The target is a polyketide cyclase from Terasakiella, and the sequence used here may represent a single domain of the protein. The binding site spans a helical stretch, neighbouring strands and their connecting loops, and presents a mix of charged, polar and nonpolar side chains. The binder is an antibody Fv, numbered sequentially along each chain. All structures and binding effects described here are computed predictions, not experimental findings.

Target sequence: MYVNSKSLTVNVSAEKLFNFLSTPENLPKWAINYCHSIQKDGDVYRIHGPMGESYFHIKADAQSGVIDMYGGSSKDTLHPFPSRVVTLPDGSAHLTMTCVMMEDLSEDDIKKLEQSFAEEFDMLRQQVTA

Starting heavy and light chains: VH: QVQLQESGPGLVAPSQSLSITCTVSGFSLTDYQVNWVRQPPGKGLEWLGMILSGDVTTYNSALKSRLSISKDNSKSQVFLKMNSLHTDDTARYYCARQEGTYLDYWGQGTTLTVSS VL: DIVLTQSPASLSASVGETVTITCRASGNVRNALAWYQQKQGKSPQLLVYYADKLEDGVPSRFSGSGSGTQYSLKINSLQPDDFGSYYCQHDFRLIFTFGGGTKLEIK

A model of the two together, with the target as the first chain:
Amino acid sequence: MYVNSKSLTVNVSAEKLFNFLSTPENLPKWAINYCHSIQKDGDVYRIHGPMGESYFHIKADAQSGVIDMYGGSSKDTLHPFPSRVVTLPDGSAHLTMTCVMMEDLSEDDIKKLEQSFAEEFDMLRQQVTA
Amino acid sequence: QVQLQESGPGLVAPSQSLSITCTVSGFSLTDYQVNWVRQPPGKGLEWLGMILSGDVTTYNSALKSRLSISKDNSKSQVFLKMNSLHTDDTARYYCARQEGTYLDYWGQGTTLTVSS
Amino acid sequence: DIVLTQSPASLSASVGETVTITCRASGNVRNALAWYQQKQGKSPQLLVYYADKLEDGVPSRFSGSGSGTQYSLKINSLQPDDFGSYYCQHDFRLIFTFGGGTKLEIK
């Protein structure tokens, strides 16, 4: 089992970051190593990415800043990817996001995965500060 | 059957604005994205922008300041607007349905001529 | 934005020949590459999607291949109906880009 928590601070309002992240159709703009395209498929979204087709949906609560993303290869078996956006004392936004994978990952796979997350967080910063 | 049909003004003067309508049938705009693509006479295809089923839009970065894409789901219509026209905007304008990362159905296109 | 460079820009060939058209991307577009055919005076038509998957109704003499930054469209045993223009296209961060096109002319 792999567990890793990542964070991002950006000089935008928490509302702006939350609204961007909680909009499923923005996923291809920042999660570039996961999602190339996204389209609605009933109560969830169908995505196409580097690993082929999968399903995705979001449960978000603006009051708490919680954004629970769900992904998986089957509509009926989606795994959570929890995150939260908060306002810092200086008015900037702070995101925490936790990745959990049940697979045993090699050191090389872990390194590739963490590089992928760093790239995607950089894309996210670019999107919300543009 | 899936169909897309463009309709526009045909001829427009420089500095004016373009409005083209894409009318679709055989699918719902709540389920599929639509793209706009143009082709100047004798030249290649140039992507202009897209509108997703949930109204997210993206545009060709070189043209973004002049473009606007919107839609009316109940009328099955997608709208392309372009401001500050130049003669270089003379082209055939297409709308096309997106599936995944590709465009599976295209309209016949409508020709816009920008001339005094 | 990702830039697509098609080659050759034009190509003359005879019926029965096999031709290959290439599309090089400025960055990795893994599987998000499509090929279109445009006959004179007509709208583009999808041939290949996800790099190597053939659209329904497209003859099996067409095939797509490639990965990463290098992609190809191969046309075996050219028929008279195959002459026209060919374009590659990709999707990156909801931005579409077309290649410059390849005009395939009868020799």

In the starting design, which is the first lead, heavy-chain CDR-H2 gathers around target Glu25. CDR-H3 lies against the strands, where heavy-chain Glu99 forms a salt bridge with target Arg46. The light chain contacts target Pro28, Lys29, Ile32, His36 and His48.

## Mutant 1: heavy-chain Gly54 and Asp55

Arginine in place of heavy-chain Gly54, with histidine in place of Asp55, probably leaves the binder holding the target far less tightly. In the current lead, the Gly54 backbone hydrogen-bonds to target Glu25, while Asp55 only grazes that residue. The mutant has no reliably predicted binding arrangement. Arginine might seem a good partner for glutamate, but this turn may need the small size and flexibility of glycine. The two mutations cannot be judged separately, and neither is kept.

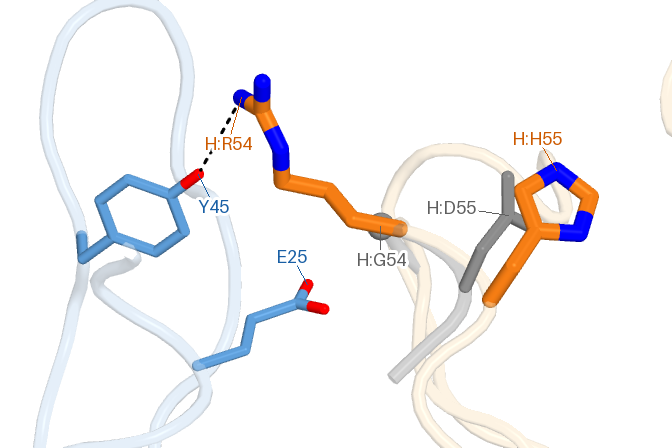
Arginine and histidine in place of heavy-chain Gly54 and Asp55 near target Glu25 and Tyr45, with old side chains in gray, new ones in orange and target residues in blue. The close-ups each come from a single predicted structure, whose polar contacts are dashed; some don't hold up in repeat predictions, and the text doesn't count them.

## Mutant 2: light-chain Leu94

With alanine in place of light-chain Leu94, the predicted interaction with the target is strengthened. Leucine rests against target Pro28 and Lys29. Alanine keeps the Pro28 contact and adds a backbone-to-backbone hydrogen bond with target His36, suggesting that the smaller side chain lets CDR-L3 settle closer.

The interface also shifts elsewhere. The backbone of heavy-chain Thr57 gains a hydrogen bond to target Lys29, heavy-chain Thr101 moves from target His36 to His48, and light-chain Phe92 moves from target Ile32 to His36, which light-chain Ala32 releases. This mutant becomes the current lead.

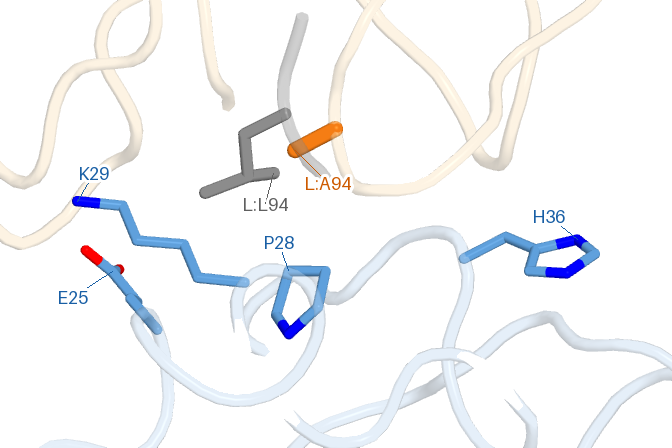
Alanine in place of light-chain Leu94, with target Glu25, Pro28, Lys29 and His36.

## Mutant 3: heavy-chain Val56

Leucine in place of heavy-chain Val56 seems to hurt predicted binding severely. Valine sits against target Glu25, whereas the leucine mutant cannot be placed on the target with confidence. Both residues are hydrophobic, so the likely problem is shape: leucine reaches farther and may not fit this close to the helix. Val56 stays.

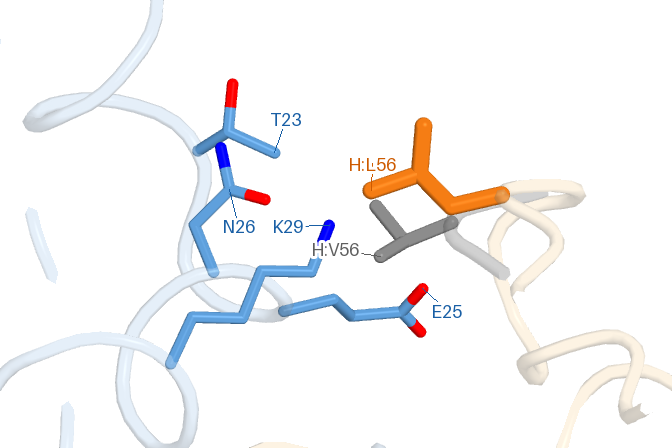
Leucine in place of heavy-chain Val56, with target Thr23, Glu25, Asn26 and Lys29.

## Mutant 4: heavy-chain Gln33 and Leu52

Asparagine in place of heavy-chain Gln33, with phenylalanine in place of Leu52, leaves predicted affinity about as it is. The shorter amide preserves the hydrogen bond to the backbone of target Ile38. Phenylalanine retains leucine's contact with target Glu25 and extends to Pro28 and Ile38. However, the hydrogen bonds from heavy-chain Thr57 and light-chain Ala94 disappear, and these losses may offset the added packing. The current lead is unchanged.

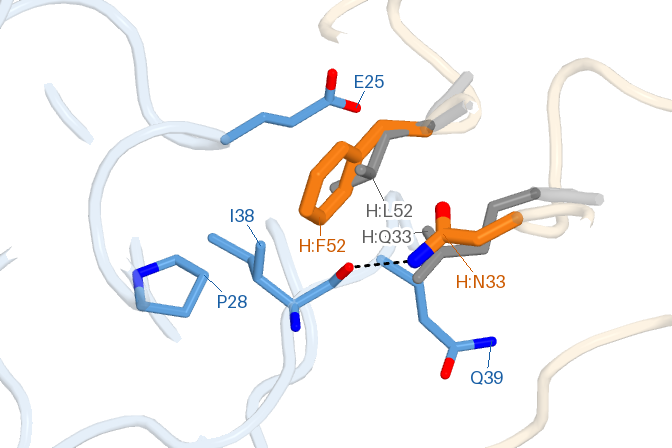
Asparagine and phenylalanine in place of heavy-chain Gln33 and Leu52, with target Glu25, Pro28, Ile38 and Gln39.

## Mutant 5: light-chain Asp91

Glutamate in place of light-chain Asp91 yields a binder expected to grip the target much less firmly than the current lead. Either acid makes only marginal contact with target His36 and Ser37, so the contacts do not explain the drop. A longer charged side chain may simply be harder to accommodate here. The mutation is discarded.

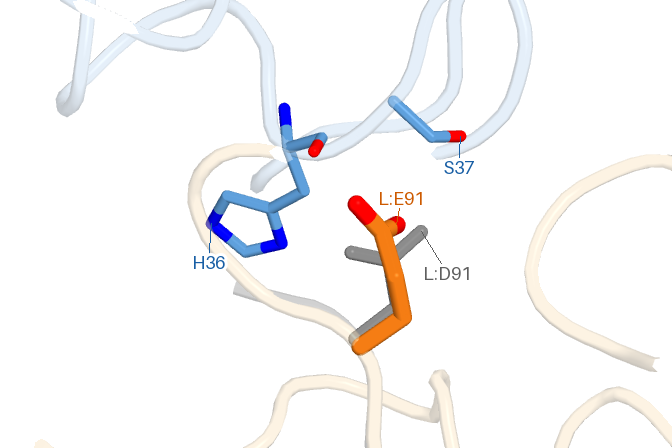
Glutamate in place of light-chain Asp91, with target His36 and Ser37.

## Mutant 6: heavy-chain Gly100 and light-chain Asp91

Leucine in place of heavy-chain Gly100, with asparagine in place of light-chain Asp91, probably makes the binder hold the target more tightly. Glycine offers only a backbone hydrogen bond to target Gln39. Leucine keeps that bond, adds another to Ser37, and lays its side chain against Ser37, Ile38, Arg46, Ile47, His48 and Glu53. Although several of these target residues are polar, their carbon-rich portions can support a hydrophobic group.

The neutral light-chain Asn91 hydrogen-bonds to target Ser37, which aspartate scarcely reaches, and heavy-chain Gln33 gains contact with target Gln39. Either mutation could contribute, and both are carried into the new lead.

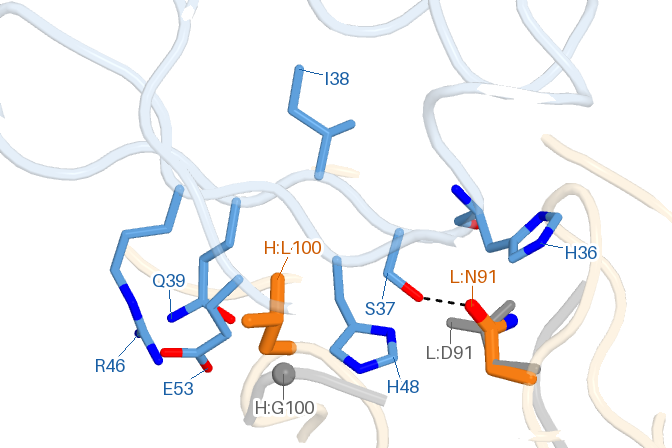
Leucine in place of heavy-chain Gly100 and asparagine in place of light-chain Asp91, with target His36, Ser37, Ile38, Gln39, Arg46, His48 and Glu53.

## Mutant 7: heavy-chain Ser53 and Leu100

In the mutant with isoleucine in place of heavy-chain Ser53 and phenylalanine in place of Leu100, the modelled interaction is greatly weakened. No dependable complex emerges. Isoleucine lacks the hydroxyl through which serine bonds to target Glu25, and a rigid aromatic ring may fit poorly where leucine lies against the strands. Either could be responsible, and the current lead stands.

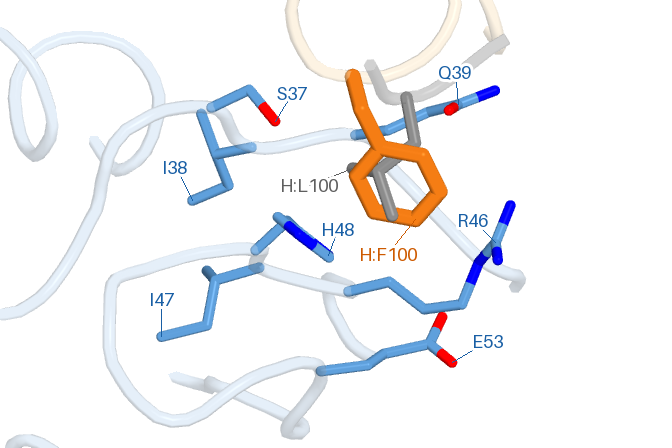
Phenylalanine in place of heavy-chain Leu100, with target Ser37, Ile38, Gln39, Arg46, Ile47, His48 and Glu53.

## Mutant 8: heavy-chain Leu52 and Leu100

Phenylalanine in place of heavy-chain Leu52, with glycine in place of Leu100, appears to do substantial harm to predicted binding. Phe52 adds target Ile38 to the existing Glu25 contact. Gly100 retains the backbone hydrogen bonds to target Ser37 and Gln39 but gives up all of leucine's packing. Heavy-chain Gln33 and Glu99 also lose their hold on target Gln39, and Thr101 leaves target His48.

Because Phe52 is tolerated in mutant 4, the missing leucine at position 100 is the likelier cause, although it is not tested alone. Neither mutation is retained.

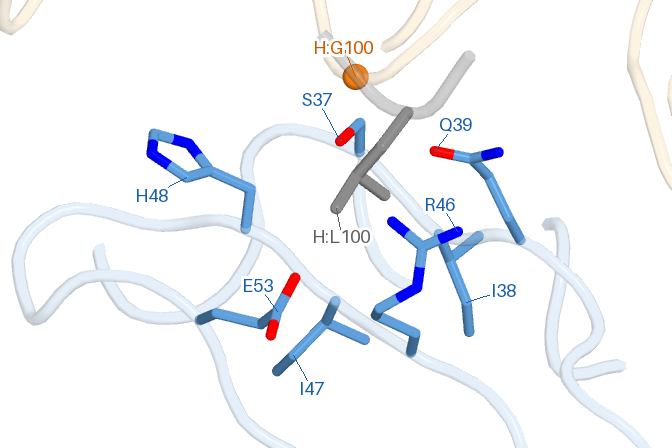
Glycine in place of heavy-chain Leu100, with target Ser37, Ile38, Gln39, Arg46, Ile47, His48 and Glu53.

## Mutant 9: light-chain Arg30

Tyrosine in place of light-chain Arg30 improves predicted affinity. Arginine touches target Pro50 and hydrogen-bonds to its backbone. Tyrosine contacts both Pro50 and His36, while its own backbone bonds to target His48. Aromatic rings pack well against proline and histidine, which plausibly outweighs the loss of arginine's hydrogen bond and of the one between heavy-chain Leu100 and target Ser37. This mutant becomes the current lead.

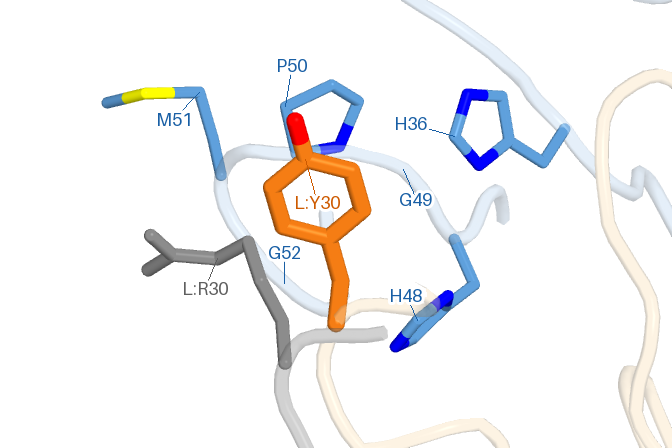
Tyrosine in place of light-chain Arg30, with target His36, His48, Gly49 and Pro50.

## Mutant 10: heavy-chain Asp55

Asparagine in place of heavy-chain Asp55 gives a binder predicted to grip about as firmly as the current lead. Both residues lie at the fringe of target Glu25, which may be why removing the negative charge matters little. Heavy-chain Leu100 regains its backbone bond to target Ser37 without evident benefit. Asp55 is kept.

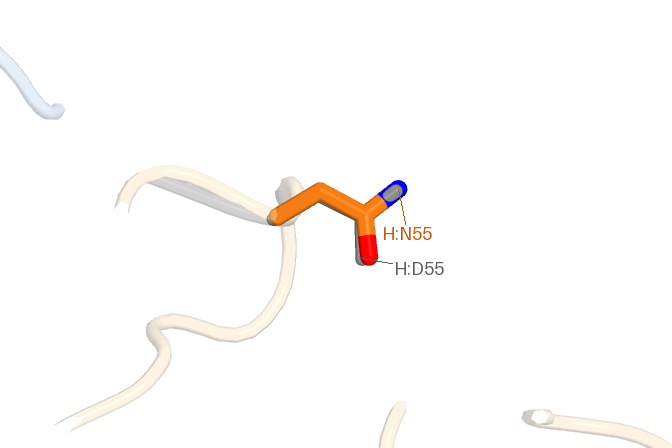
Asparagine in place of heavy-chain Asp55, with no target residue near enough to be drawn.

## Mutant 11: heavy-chain Thr101 and light-chain Ala94

Isoleucine in place of heavy-chain Thr101, with proline in place of light-chain Ala94, probably loosens binding. Ile101 contacts target His48 as threonine does. Pro94 still meets target Pro28 but loses the backbone bond to His36, consistent with proline having no amide hydrogen to donate. Light-chain Arg93 picks up a backbone bond to target His36, and heavy-chain Leu100 one to Ser37, apparently without making up the difference. Proline is a plausible but unproven cause, and both mutations are dropped.

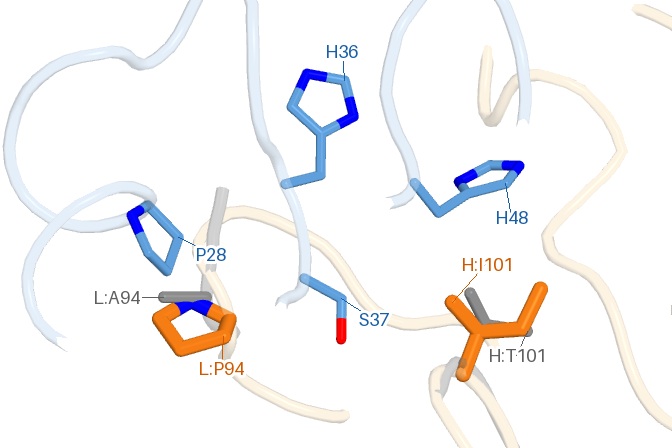
Isoleucine in place of heavy-chain Thr101 and proline in place of light-chain Ala94, with target Pro28, His36, Ser37 and His48.

## Mutant 12: heavy-chain Thr57

With glutamine in place of heavy-chain Thr57, the computed interaction is essentially preserved. Both residues bond to target Lys29 through the backbone, so the side chain probably matters little. Light-chain Tyr30 loses its backbone bond to target His48 at no clear cost. The current lead keeps threonine.

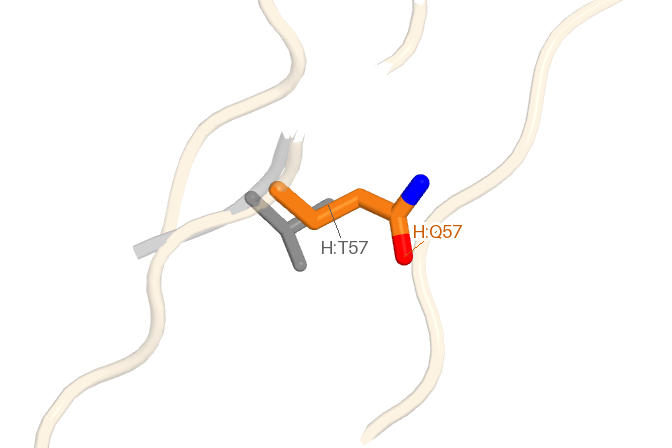
Glutamine in place of heavy-chain Thr57, with no target residue within drawing range.

## Mutant 13: heavy-chain Gln33

Aspartate in place of heavy-chain Gln33 seems to do little to predicted binding. Glutamine's hydrogen bond to the target Ile38 backbone and its contact with Gln39 are lost, as is the bond from heavy-chain Glu99 to Gln39. Aspartate also brings a negative charge near target Glu25. These changes look unfavorable and do not account for the neutral result, which suggests that the glutamine contacts are dispensable. The mutation is not adopted.

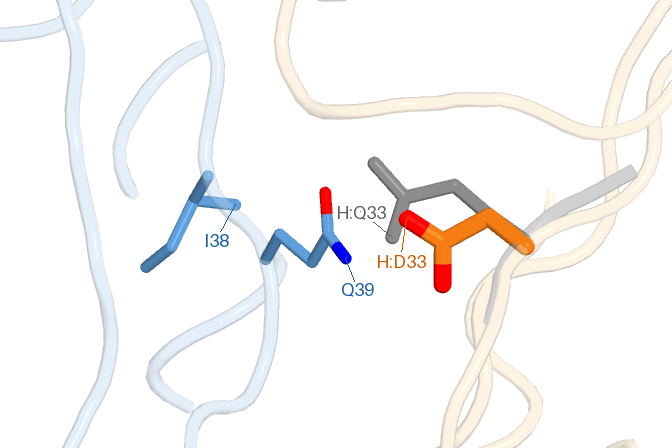
Aspartate in place of heavy-chain Gln33, with target Ile38 and Gln39.

## Mutant 14: heavy-chain Asp31 and Gln98

Serine in place of heavy-chain Asp31, with glutamate in place of Gln98, leaves expected affinity roughly unchanged. Before and after, position 31 only brushes target Gln39 and Lys40, and position 98 only brushes Gln39. Both are probably too peripheral for their charge to count for much. The backbone bond from heavy-chain Leu100 to target Ser37 returns, but the current lead remains.

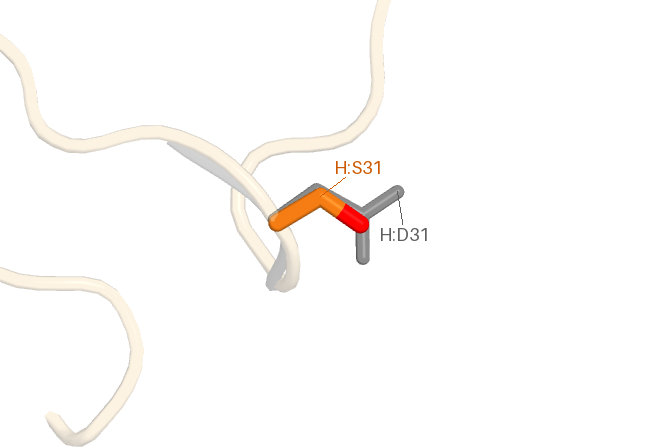
Serine in place of heavy-chain Asp31, with no target residue close enough to appear.

## Mutant 15: heavy-chain Gln33 and light-chain Ala32

Tyrosine in place of both heavy-chain Gln33 and light-chain Ala32 yields a binder predicted to grip far less firmly. In the current lead, Gln33 engages target Ile38 and Gln39, and Ala32 lies just within reach of target His48. The mutant has no trustworthy bound structure. Since mutant 13 tolerates losing the glutamine contacts, crowding by one or both rings is the more likely explanation. Neither mutation is kept.

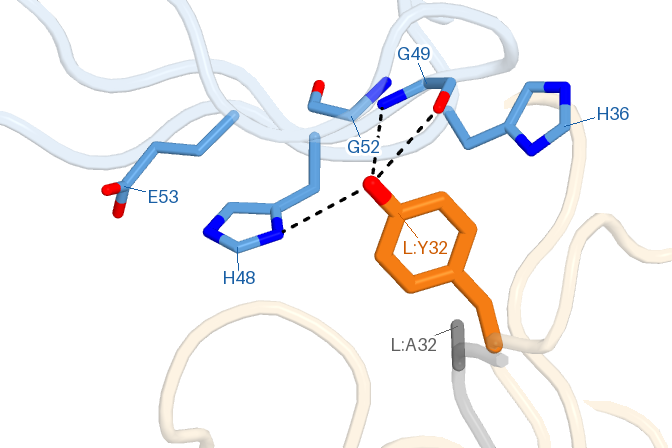
Tyrosine in place of light-chain Ala32, with target His36, His48, Gly49, Gly52 and Glu53.

## Final design

The best design overall is mutant 9, which carries heavy-chain Leu100 and light-chain Tyr30, Asn91 and Ala94. It is predicted to bind far better than the starting design, and its interface is modelled with confidence.

Final heavy and light chains: VH: QVQLQESGPGLVAPSQSLSITCTVSGFSLTDYQVNWVRQPPGKGLEWLGMILSGDVTTYNSALKSRLSISKDNSKSQVFLKMNSLHTDDTARYYCARQELTYLDYWGQGTTLTVSS VL: DIVLTQSPASLSASVGETVTITCRASGNVYNALAWYQQKQGKSPQLLVYYADKLEDGVPSRFSGSGSGTQYSLKINSLQPDDFGSYYCQHNFRAIFTFGGGTKLEIK

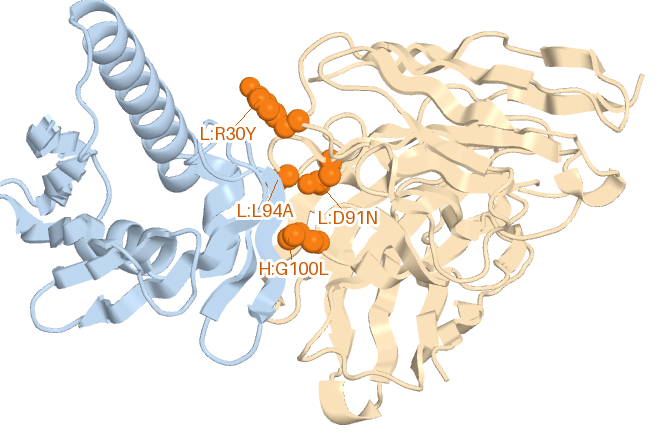
The final complex, with the target in pale blue, the binder in pale orange and side chains that differ from the start as orange spheres.

## What the target wants

On the strands, the predictions favor a medium-sized aliphatic side chain at heavy-chain position 100, covering the surface around target Ile38, Arg46 and His48, together with a neutral amide at light-chain position 91 to bond with Ser37. They favor an aromatic ring at light-chain position 30, against target His36 and Pro50, and a small residue at light-chain position 94 with its backbone free to bond to His36. Around target Glu25, they support keeping the compact heavy-chain Ser53, Gly54 and Val56.

The modelled interface also includes salt bridges from heavy-chain Glu99 to target Arg46 and from light-chain Arg93 to target Glu119, along with light-chain Tyr50 against target His48 and Glu53, although none of these positions is varied. Heavy-chain positions 31, 55, 57 and 98 accept the modest polar substitutions described, and position 33 accepts shorter polar residues.

The predictions argue against leucine at heavy-chain position 56 and glutamate at light-chain position 91. With less certainty, because the mutations come in pairs, they also disfavor bulky residues at heavy-chain positions 33, 53, 54 and 55 or light-chain position 32, glycine or phenylalanine at heavy-chain position 100, and proline at light-chain position 94.